Successive edits to a minibinder for a DUF1871 domain-containing protein

The target was a DUF1871 domain-containing protein from Planomicrobium.

Target sequence: MVNEEMNKQAGIIMEEWDPLALGGGMYSNPIIDVIEQLQLLDDPSGLAKQIQSIYQISFGIWIPLEKCVAVSYKLLALKFEAKNII

Starting binder sequence: SLKDKLREILDEKIEQLKEARDNGDSADKVKDVIYELQVEFIQQGVDINALKKLIESQQNAGEYVDKGKESLSELIKRLKEDALDLIDSLPN

Computed backbone of the complex, before any changes:
């Protein structure tokens, strides 16, 4: 129920993030992987490292970890809001 | 031309790296500048696969920064040479 809306909103966050300046629609596969990790992880540092790794595998580029941490906080805020919906 | 635009981007980023060196900025700042160079090259249509040496410089930047300003100067020089070699390898 709430996870479907969370996944939709997480996808929007990750498309808008656009860390390689590629424009919309260029991140579908890594975003799927990020959303999967968001289901499994609750800590921003761990999620950020996974985001960095996922994009490195997909593109060969190492996004600076602090940028990955910033977006991980946005994703986790969304996840914690979703868990609190009655 | 594409090559002229890439050289302008490179010159700007090299100056930013020299400023970071002179200011004693962190390894994270140096990595950010090298990352921005890569992204701006991608925006101009450079294939990500051509960026291997620039990516390696980004990953190694911490060691160069930790060893002091002269070491960081060597990283900056190598980065500039690698980027110019990349630019020169592109079709006209």
């Amino acid at each position: 129920m709430v996870n479907e809306e969370m996944n939709k909103q997480a996808g929007i966050i990750m498309e808008e993030w656009d860390p390689l300046a590629l424009g919309g629609g260029m991140y579908s596969n890594p975003i799927i992987d990020v959303i999967e990790q968001l289901q499994l992880l609750d800590d921003p540092s761990g999620l950020a490292k996974q985001i960095q790794s996922i994009y490195q595998i997909s593109f060969g580029i190492w996004i600076p970890l602090e940028k990955c941490v910033a977006v991980s906080y946005k994703l986790l805020a969304l996840k914690f809001e979703a868990k609190n919906i009655i | 031309s594409l090559k002229d635009k890439l050289r302008e981007i490179l010159d700007e980023k090299i100056e930013q790296l020299k400023e970071a060196r002179d200011n004693g900025d962190s390894a994270d700042k140096v990595k950010d500048v090298i990352y921005e160079l890569q992204v701006e090259f991608i925006q101009q249509g450079v294939d990500i696969n051509a960026l291997k040496k620039l990516i390696e410089s980004q990953q190694n930047a911490g060691e160069y920064v930790d060893k002091g300003k002269e070491s960081l100067s060597e990283l900056i020089k190598r980065l500039k040479e690698d980027a110019l070699d990349l630019i020169d390898s592109l079709p006209n």

All structures and binding effects described here were predicted by computation, and none was measured experimentally.

The first design carried Gln58→Arg, and its predicted affinity fell far below that of the starting binder, which served as the reference. Gln58, in the binder's third helix, had formed a hydrogen bond with the backbone of target Trp62. With arginine, no reliable binding arrangement emerged. The longer, charged side chain may have been unable to reproduce that bond.

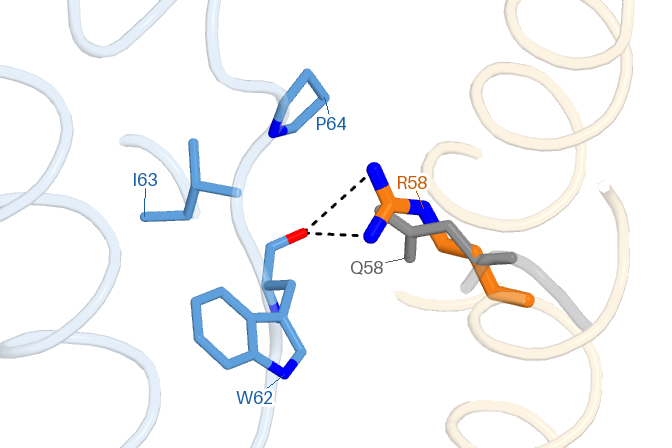
Gln58→Arg near target Trp62, Ile63 and Pro64, with the old side chain in gray, the new one in orange and target residues in blue. Only one of the repeated predictions is pictured each time, with dashes for its possible hydrogen bonds; a bond that most other predictions lack is treated as absent in the text.

Gln59→Asn, at the next position, was expected to improve binding. The glutamine had rested against target Trp62, whereas the shorter amide formed a hydrogen bond with target Gln56. Binder Asp28 and Lys31 now met Trp62 and binder Asp32 met target Pro64, while binder Tyr35 left target Ile61 and Trp62. The benefit may have come from this wider resettling as well as the new bond. This design became the reference.

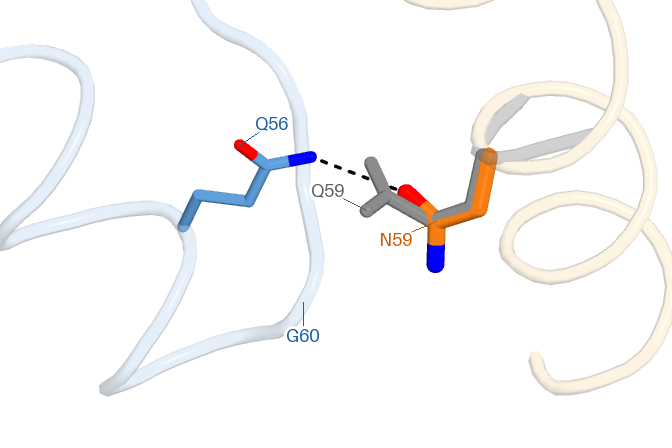
Gln59→Asn with target Gln56 and Gly60, the old binder superimposed on the new pose.

What Val39→Ile did to modelled binding was to weaken it greatly. Both residues, in the second helix, lay against target Leu20. Binder Tyr35 regained target Ile61, and binder Asp28 lost target Trp62. These small shifts did not explain so large a penalty for one added methyl group.

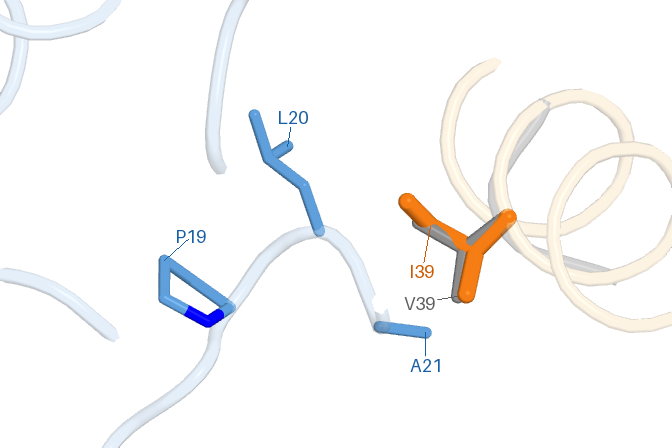
Val39→Ile beside target Pro19, Leu20 and Ala21.

Gln58→Asn was classed as affinity-reducing in the predictions. Glutamine had both bonded to the backbone of target Trp62 and leaned on that residue, but asparagine only grazed it and target Ile61. Binder Tyr35 gained contact with both, while binder Ile48 lost Ile61. Since the amide was retained, the likely shortcoming was reach.

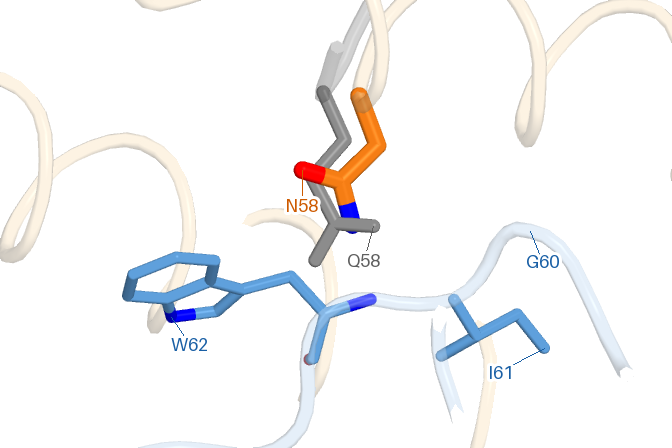
Gln58→Asn alongside target Gly60, Ile61 and Trp62.

After Val39→Arg and Gln58→Lys together, predicted affinity was sharply reduced. Arg39 kept valine's contact with target Leu20, reached target Ala21 and bonded to the backbone of target Pro19. Lys58, however, made no lasting contact, and binder Asn59 lost its bond to target Gln56. The edits could not be judged separately, although losing the Trp62 backbone bond fitted the earlier results at position 58.

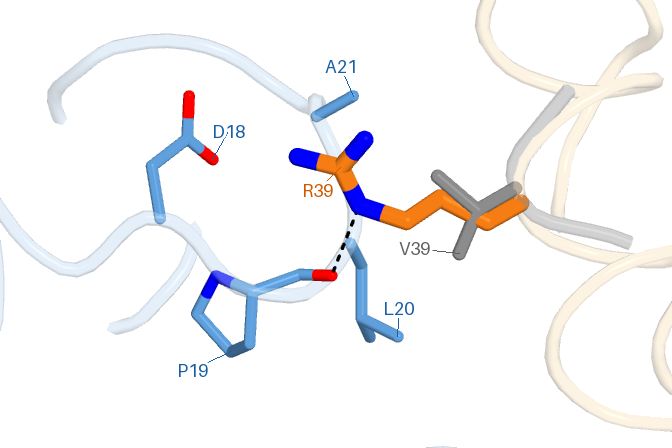
Val39→Arg with target Asp18, Pro19, Leu20 and Ala21.

Tyr35→Thr was expected to weaken binding severely. From the second helix, tyrosine had bonded to the backbone of target Pro19 and nestled against target Ile63, Pro64 and Lys67. The threonine design had no dependable pose. Threonine also has a hydroxyl, but presumably could neither extend it as far nor fill the space left by the ring.

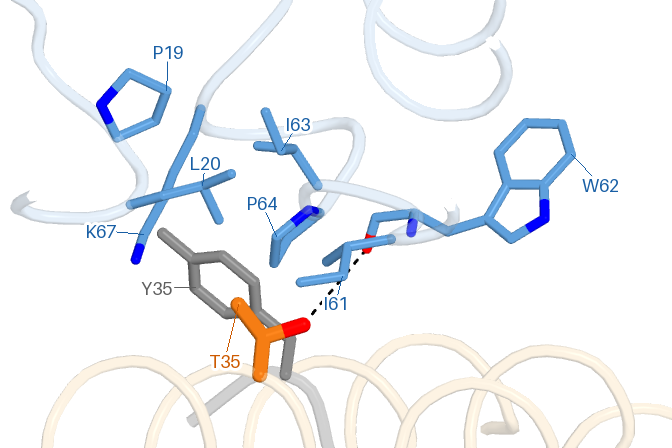
Tyr35→Thr among target Pro19, Leu20, Ile61 to Pro64 and Lys67.

The computed effect of Gln38→Leu, also in the second helix, was to strengthen binding. Both side chains touched target Ile61, but leucine offered a wholly nonpolar surface, probably a better partner for isoleucine than an amide. Binder Asn59 also gained a hydrogen bond to the backbone of target Gly60. The edit joined Asn59 in the reference.

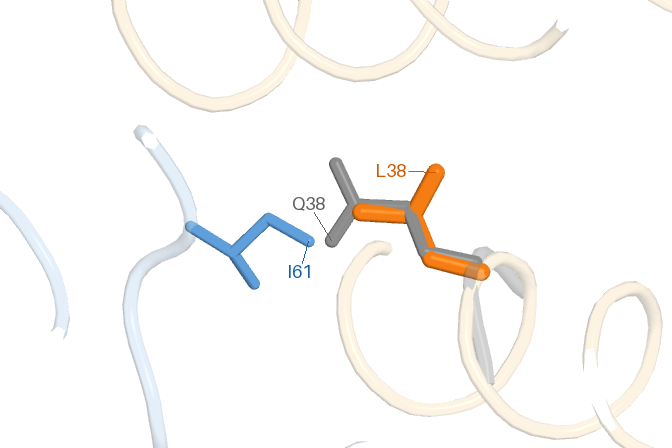
Gln38→Leu next to target Ile61.

Leu75→Phe was rated affinity-neutral by prediction. Neither side chain at this fourth-helix position engaged the target consistently, and a new contact between binder Asp32 and target Trp62 brought no evident benefit. The reference kept leucine.

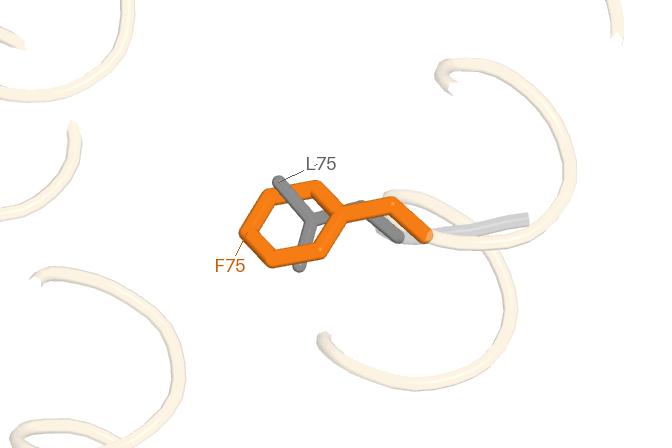
Leu75→Phe, with no target residue close enough to be drawn.

Following Gln16→Glu and Leu79→Phe, predicted affinity was essentially unchanged. These positions, in the first and fourth helices, made no persistent target contact before or after, which probably explained the tolerance. Binder Val39 lost touch with target Leu20 at no apparent cost. Neither edit was retained.

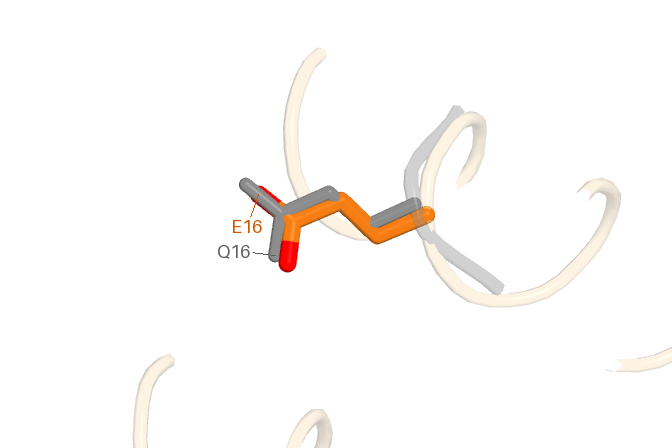
Gln16→Glu, with no target residue near enough to appear.

Ile42→Val combined with Gln58→Ala was expected to weaken binding greatly. Ile42, in the second helix, had lain against target Ala21, and Gln58 had held the backbone of target Trp62. With both shortened, no convincing complex was obtained. Alanine's side chain cannot form a hydrogen bond, which may have sufficed, but the share due to valine remained unknown.

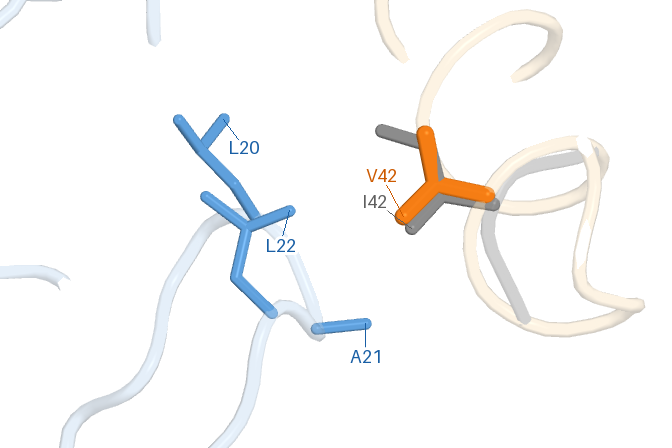
Ile42→Val near target Leu20, Ala21 and Leu22, the variant superimposed on the earlier design's pose.

What Asp28→Val and Lys31→Asp did to modelled binding was to weaken it substantially. Both sat in the second helix. Position 28 had no stable target contact with either side chain, and Asp31 touched target Trp62 as lysine had. The contacts therefore left the loss unexplained, although a carboxylate may suit an indole ring less well than lysine's long chain and positive charge.

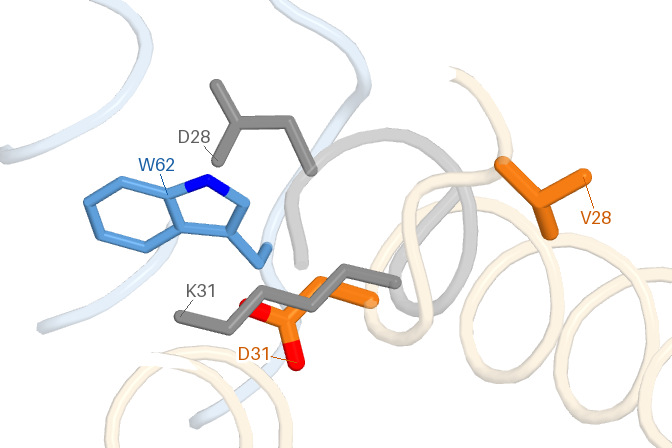
Lys31→Asp and Asp28→Val with target Trp62.

Lys31→Pro together with Ile55→Lys was classed as affinity-enhancing in the predictions. Proline gave up the contact with target Trp62. In the third helix, Lys55 preserved isoleucine's contacts with target Gly60 and Ile61 and added a hydrogen bond to the backbone of target Phe59. Binder Ile48 also met Phe59, and binder Asn59 exchanged its bonds to target Gln56 and Gly60 for one to Trp62. Lysine plausibly suited this loop by pairing a hydrocarbon stem with a hydrogen-bond donor, but neither edit was tested alone. Both entered the reference.

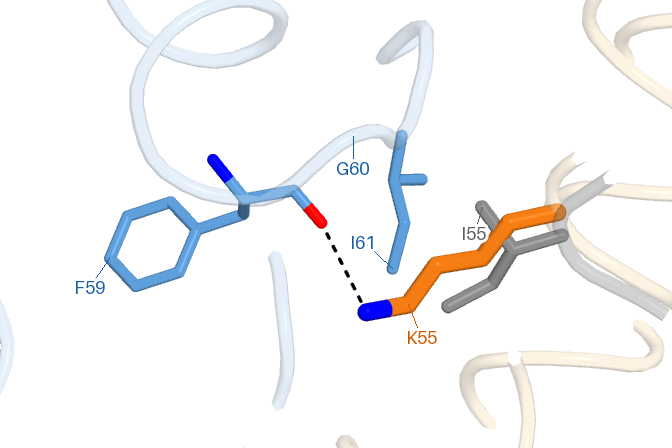
Ile55→Lys against target Phe59, Gly60 and Ile61.

Predicted affinity after Asp11→Glu and Gln43→Lys was about the same. Position 11, in the first helix, remained without a regular target partner. In the second helix, Lys43 lay against target Ala21 as glutamine had, suggesting that this contact did not depend on the amide. The reference stood.

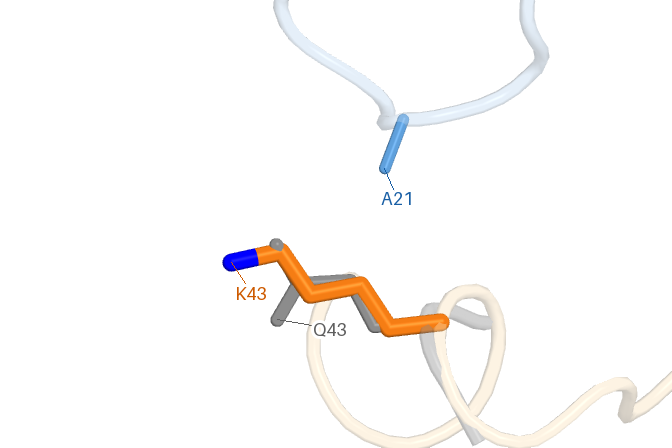
Gln43→Lys beside target Ala21.

Leu38→Lys with Asn59→Leu was expected to weaken binding markedly. Lys38 still touched target Ile61 and gained a bond to the backbone of target Gly60, and binder Ile42 reached target Leu22. Leu59, however, only brushed target Trp62, to which asparagine had bonded, and binder Lys55 lost its hold on target Phe59, Gly60 and Ile61. The gains apparently did not offset these losses, which could not be assigned to either edit alone.

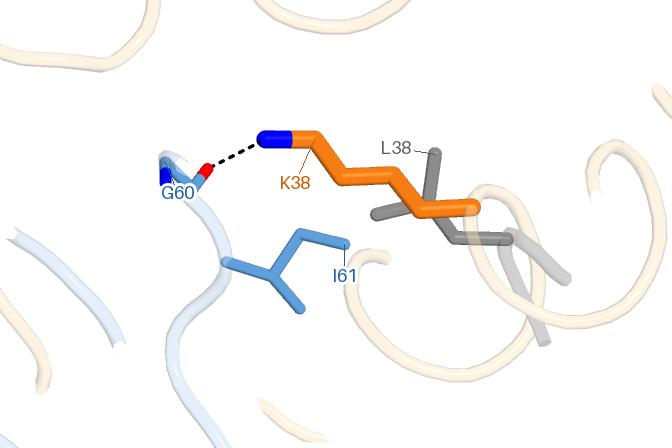
Leu38→Lys with target Gly60 and Ile61.

The computed effect of Tyr35→Leu was to weaken binding drastically, and no trustworthy pose was found. Leucine is hydrophobic, but it lacks both a hydroxyl for the backbone of target Pro19 and a flat ring to lay against target Ile63, Pro64 and Lys67. Nonpolar character alone seemed insufficient.

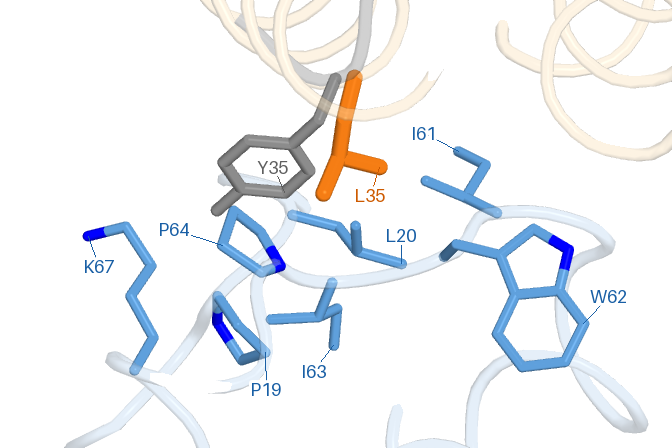
Tyr35→Leu among target Pro19, Leu20, Ile61 to Pro64 and Lys67, the variant superimposed on the earlier design's pose.

Tyr35→Trp was rated strongly affinity-reducing by prediction. Tryptophan maintained the contacts with target Ile63, Pro64 and Lys67, but the bond to the backbone of target Pro19 disappeared and the binder shifted on the target. The site thus appeared to need tyrosine's particular shape and hydroxyl placement, beyond simply an aromatic ring.

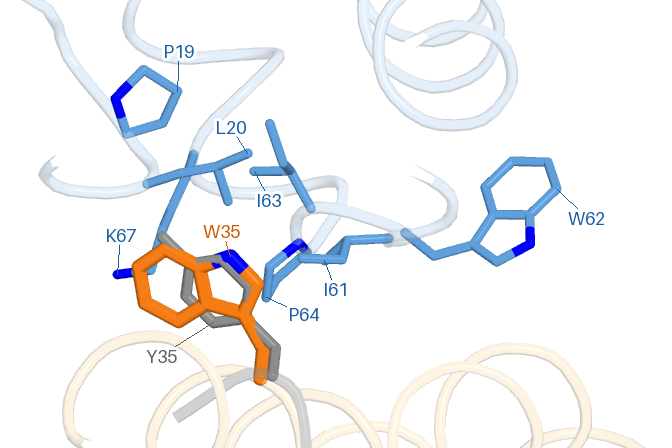
Tyr35→Trp among target Pro19, Leu20, Ile61 to Pro64 and Lys67.

After Tyr35→Met and Leu38→Phe, predicted affinity was greatly reduced. The edits replaced the side chain bonded to target Pro19 and the leucine against target Ile61, and no credible arrangement resulted. Given the other replacements of Tyr35, its loss was probably enough, so little could be inferred about Phe38.

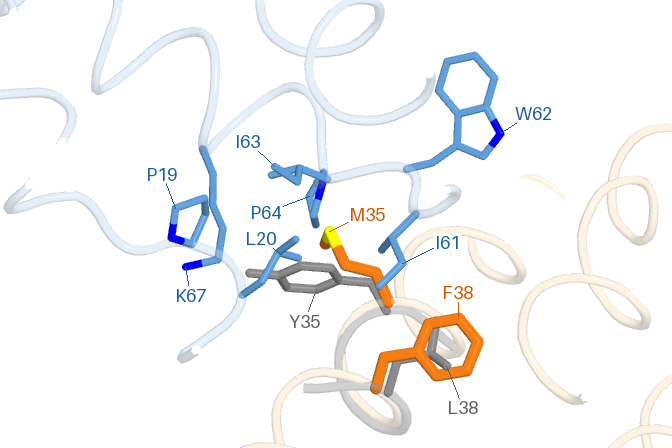
Tyr35→Met and Leu38→Phe near target Pro19, Leu20, Ile61 to Pro64 and Lys67, the variant superimposed on the earlier design's pose.

The best design overall carried Lys31→Pro, Gln38→Leu, Ile55→Lys and Gln59→Asn. Its interface was modelled with confidence, and it was predicted to bind far better than the starting binder.

Final binder sequence: SLKDKLREILDEKIEQLKEARDNGDSADKVPDVIYELLVEFIQQGVDINALKKLKESQNNAGEYVDKGKESLSELIKRLKEDALDLIDSLPN

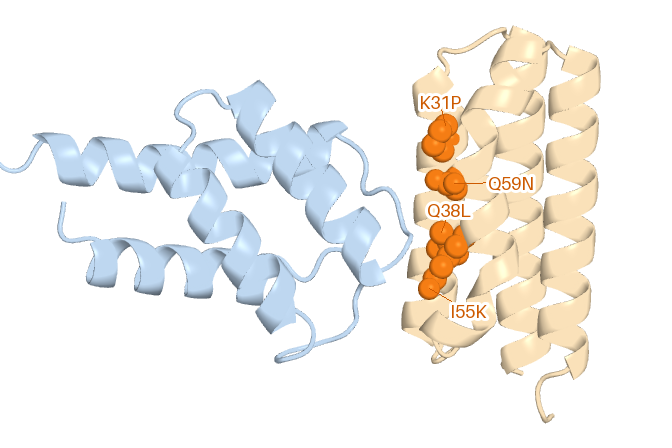
The final complex, with the target in pale blue, the binder in pale orange and side chains differing from the start as orange spheres.

The predictions favored a binder whose second and third helices gripped two target loops, Pro19 to Leu22 and Gly60 to Pro64, combining nonpolar contact with hydrogen bonds to the backbone. Binder position 35 called for tyrosine, bonded to target Pro19 and seated against Ile63, Pro64 and Lys67. Position 58 called for glutamine, whose amide reached the target backbone at Trp62. Leucine was preferred at 38, against target Ile61, and the short amide of asparagine at 59. Lysine at 55, bonded to the backbone of target Phe59, was favored in combination with Pro31. Binder Val39, Ile42 and Ile48 supplied nonpolar cover for target Leu20, Ala21, and the group of Leu22, Phe59 and Ile61, respectively.

The predictions argued against replacing binder Tyr35 or Gln58, enlarging Val39, or introducing the pairs Val28 with Asp31 and Lys38 with Leu59. The edits tried at binder positions 11, 16, 43, 75 and 79 made little difference, and a new hydrogen bond was no assurance of better predicted binding when established ones were lost alongside it.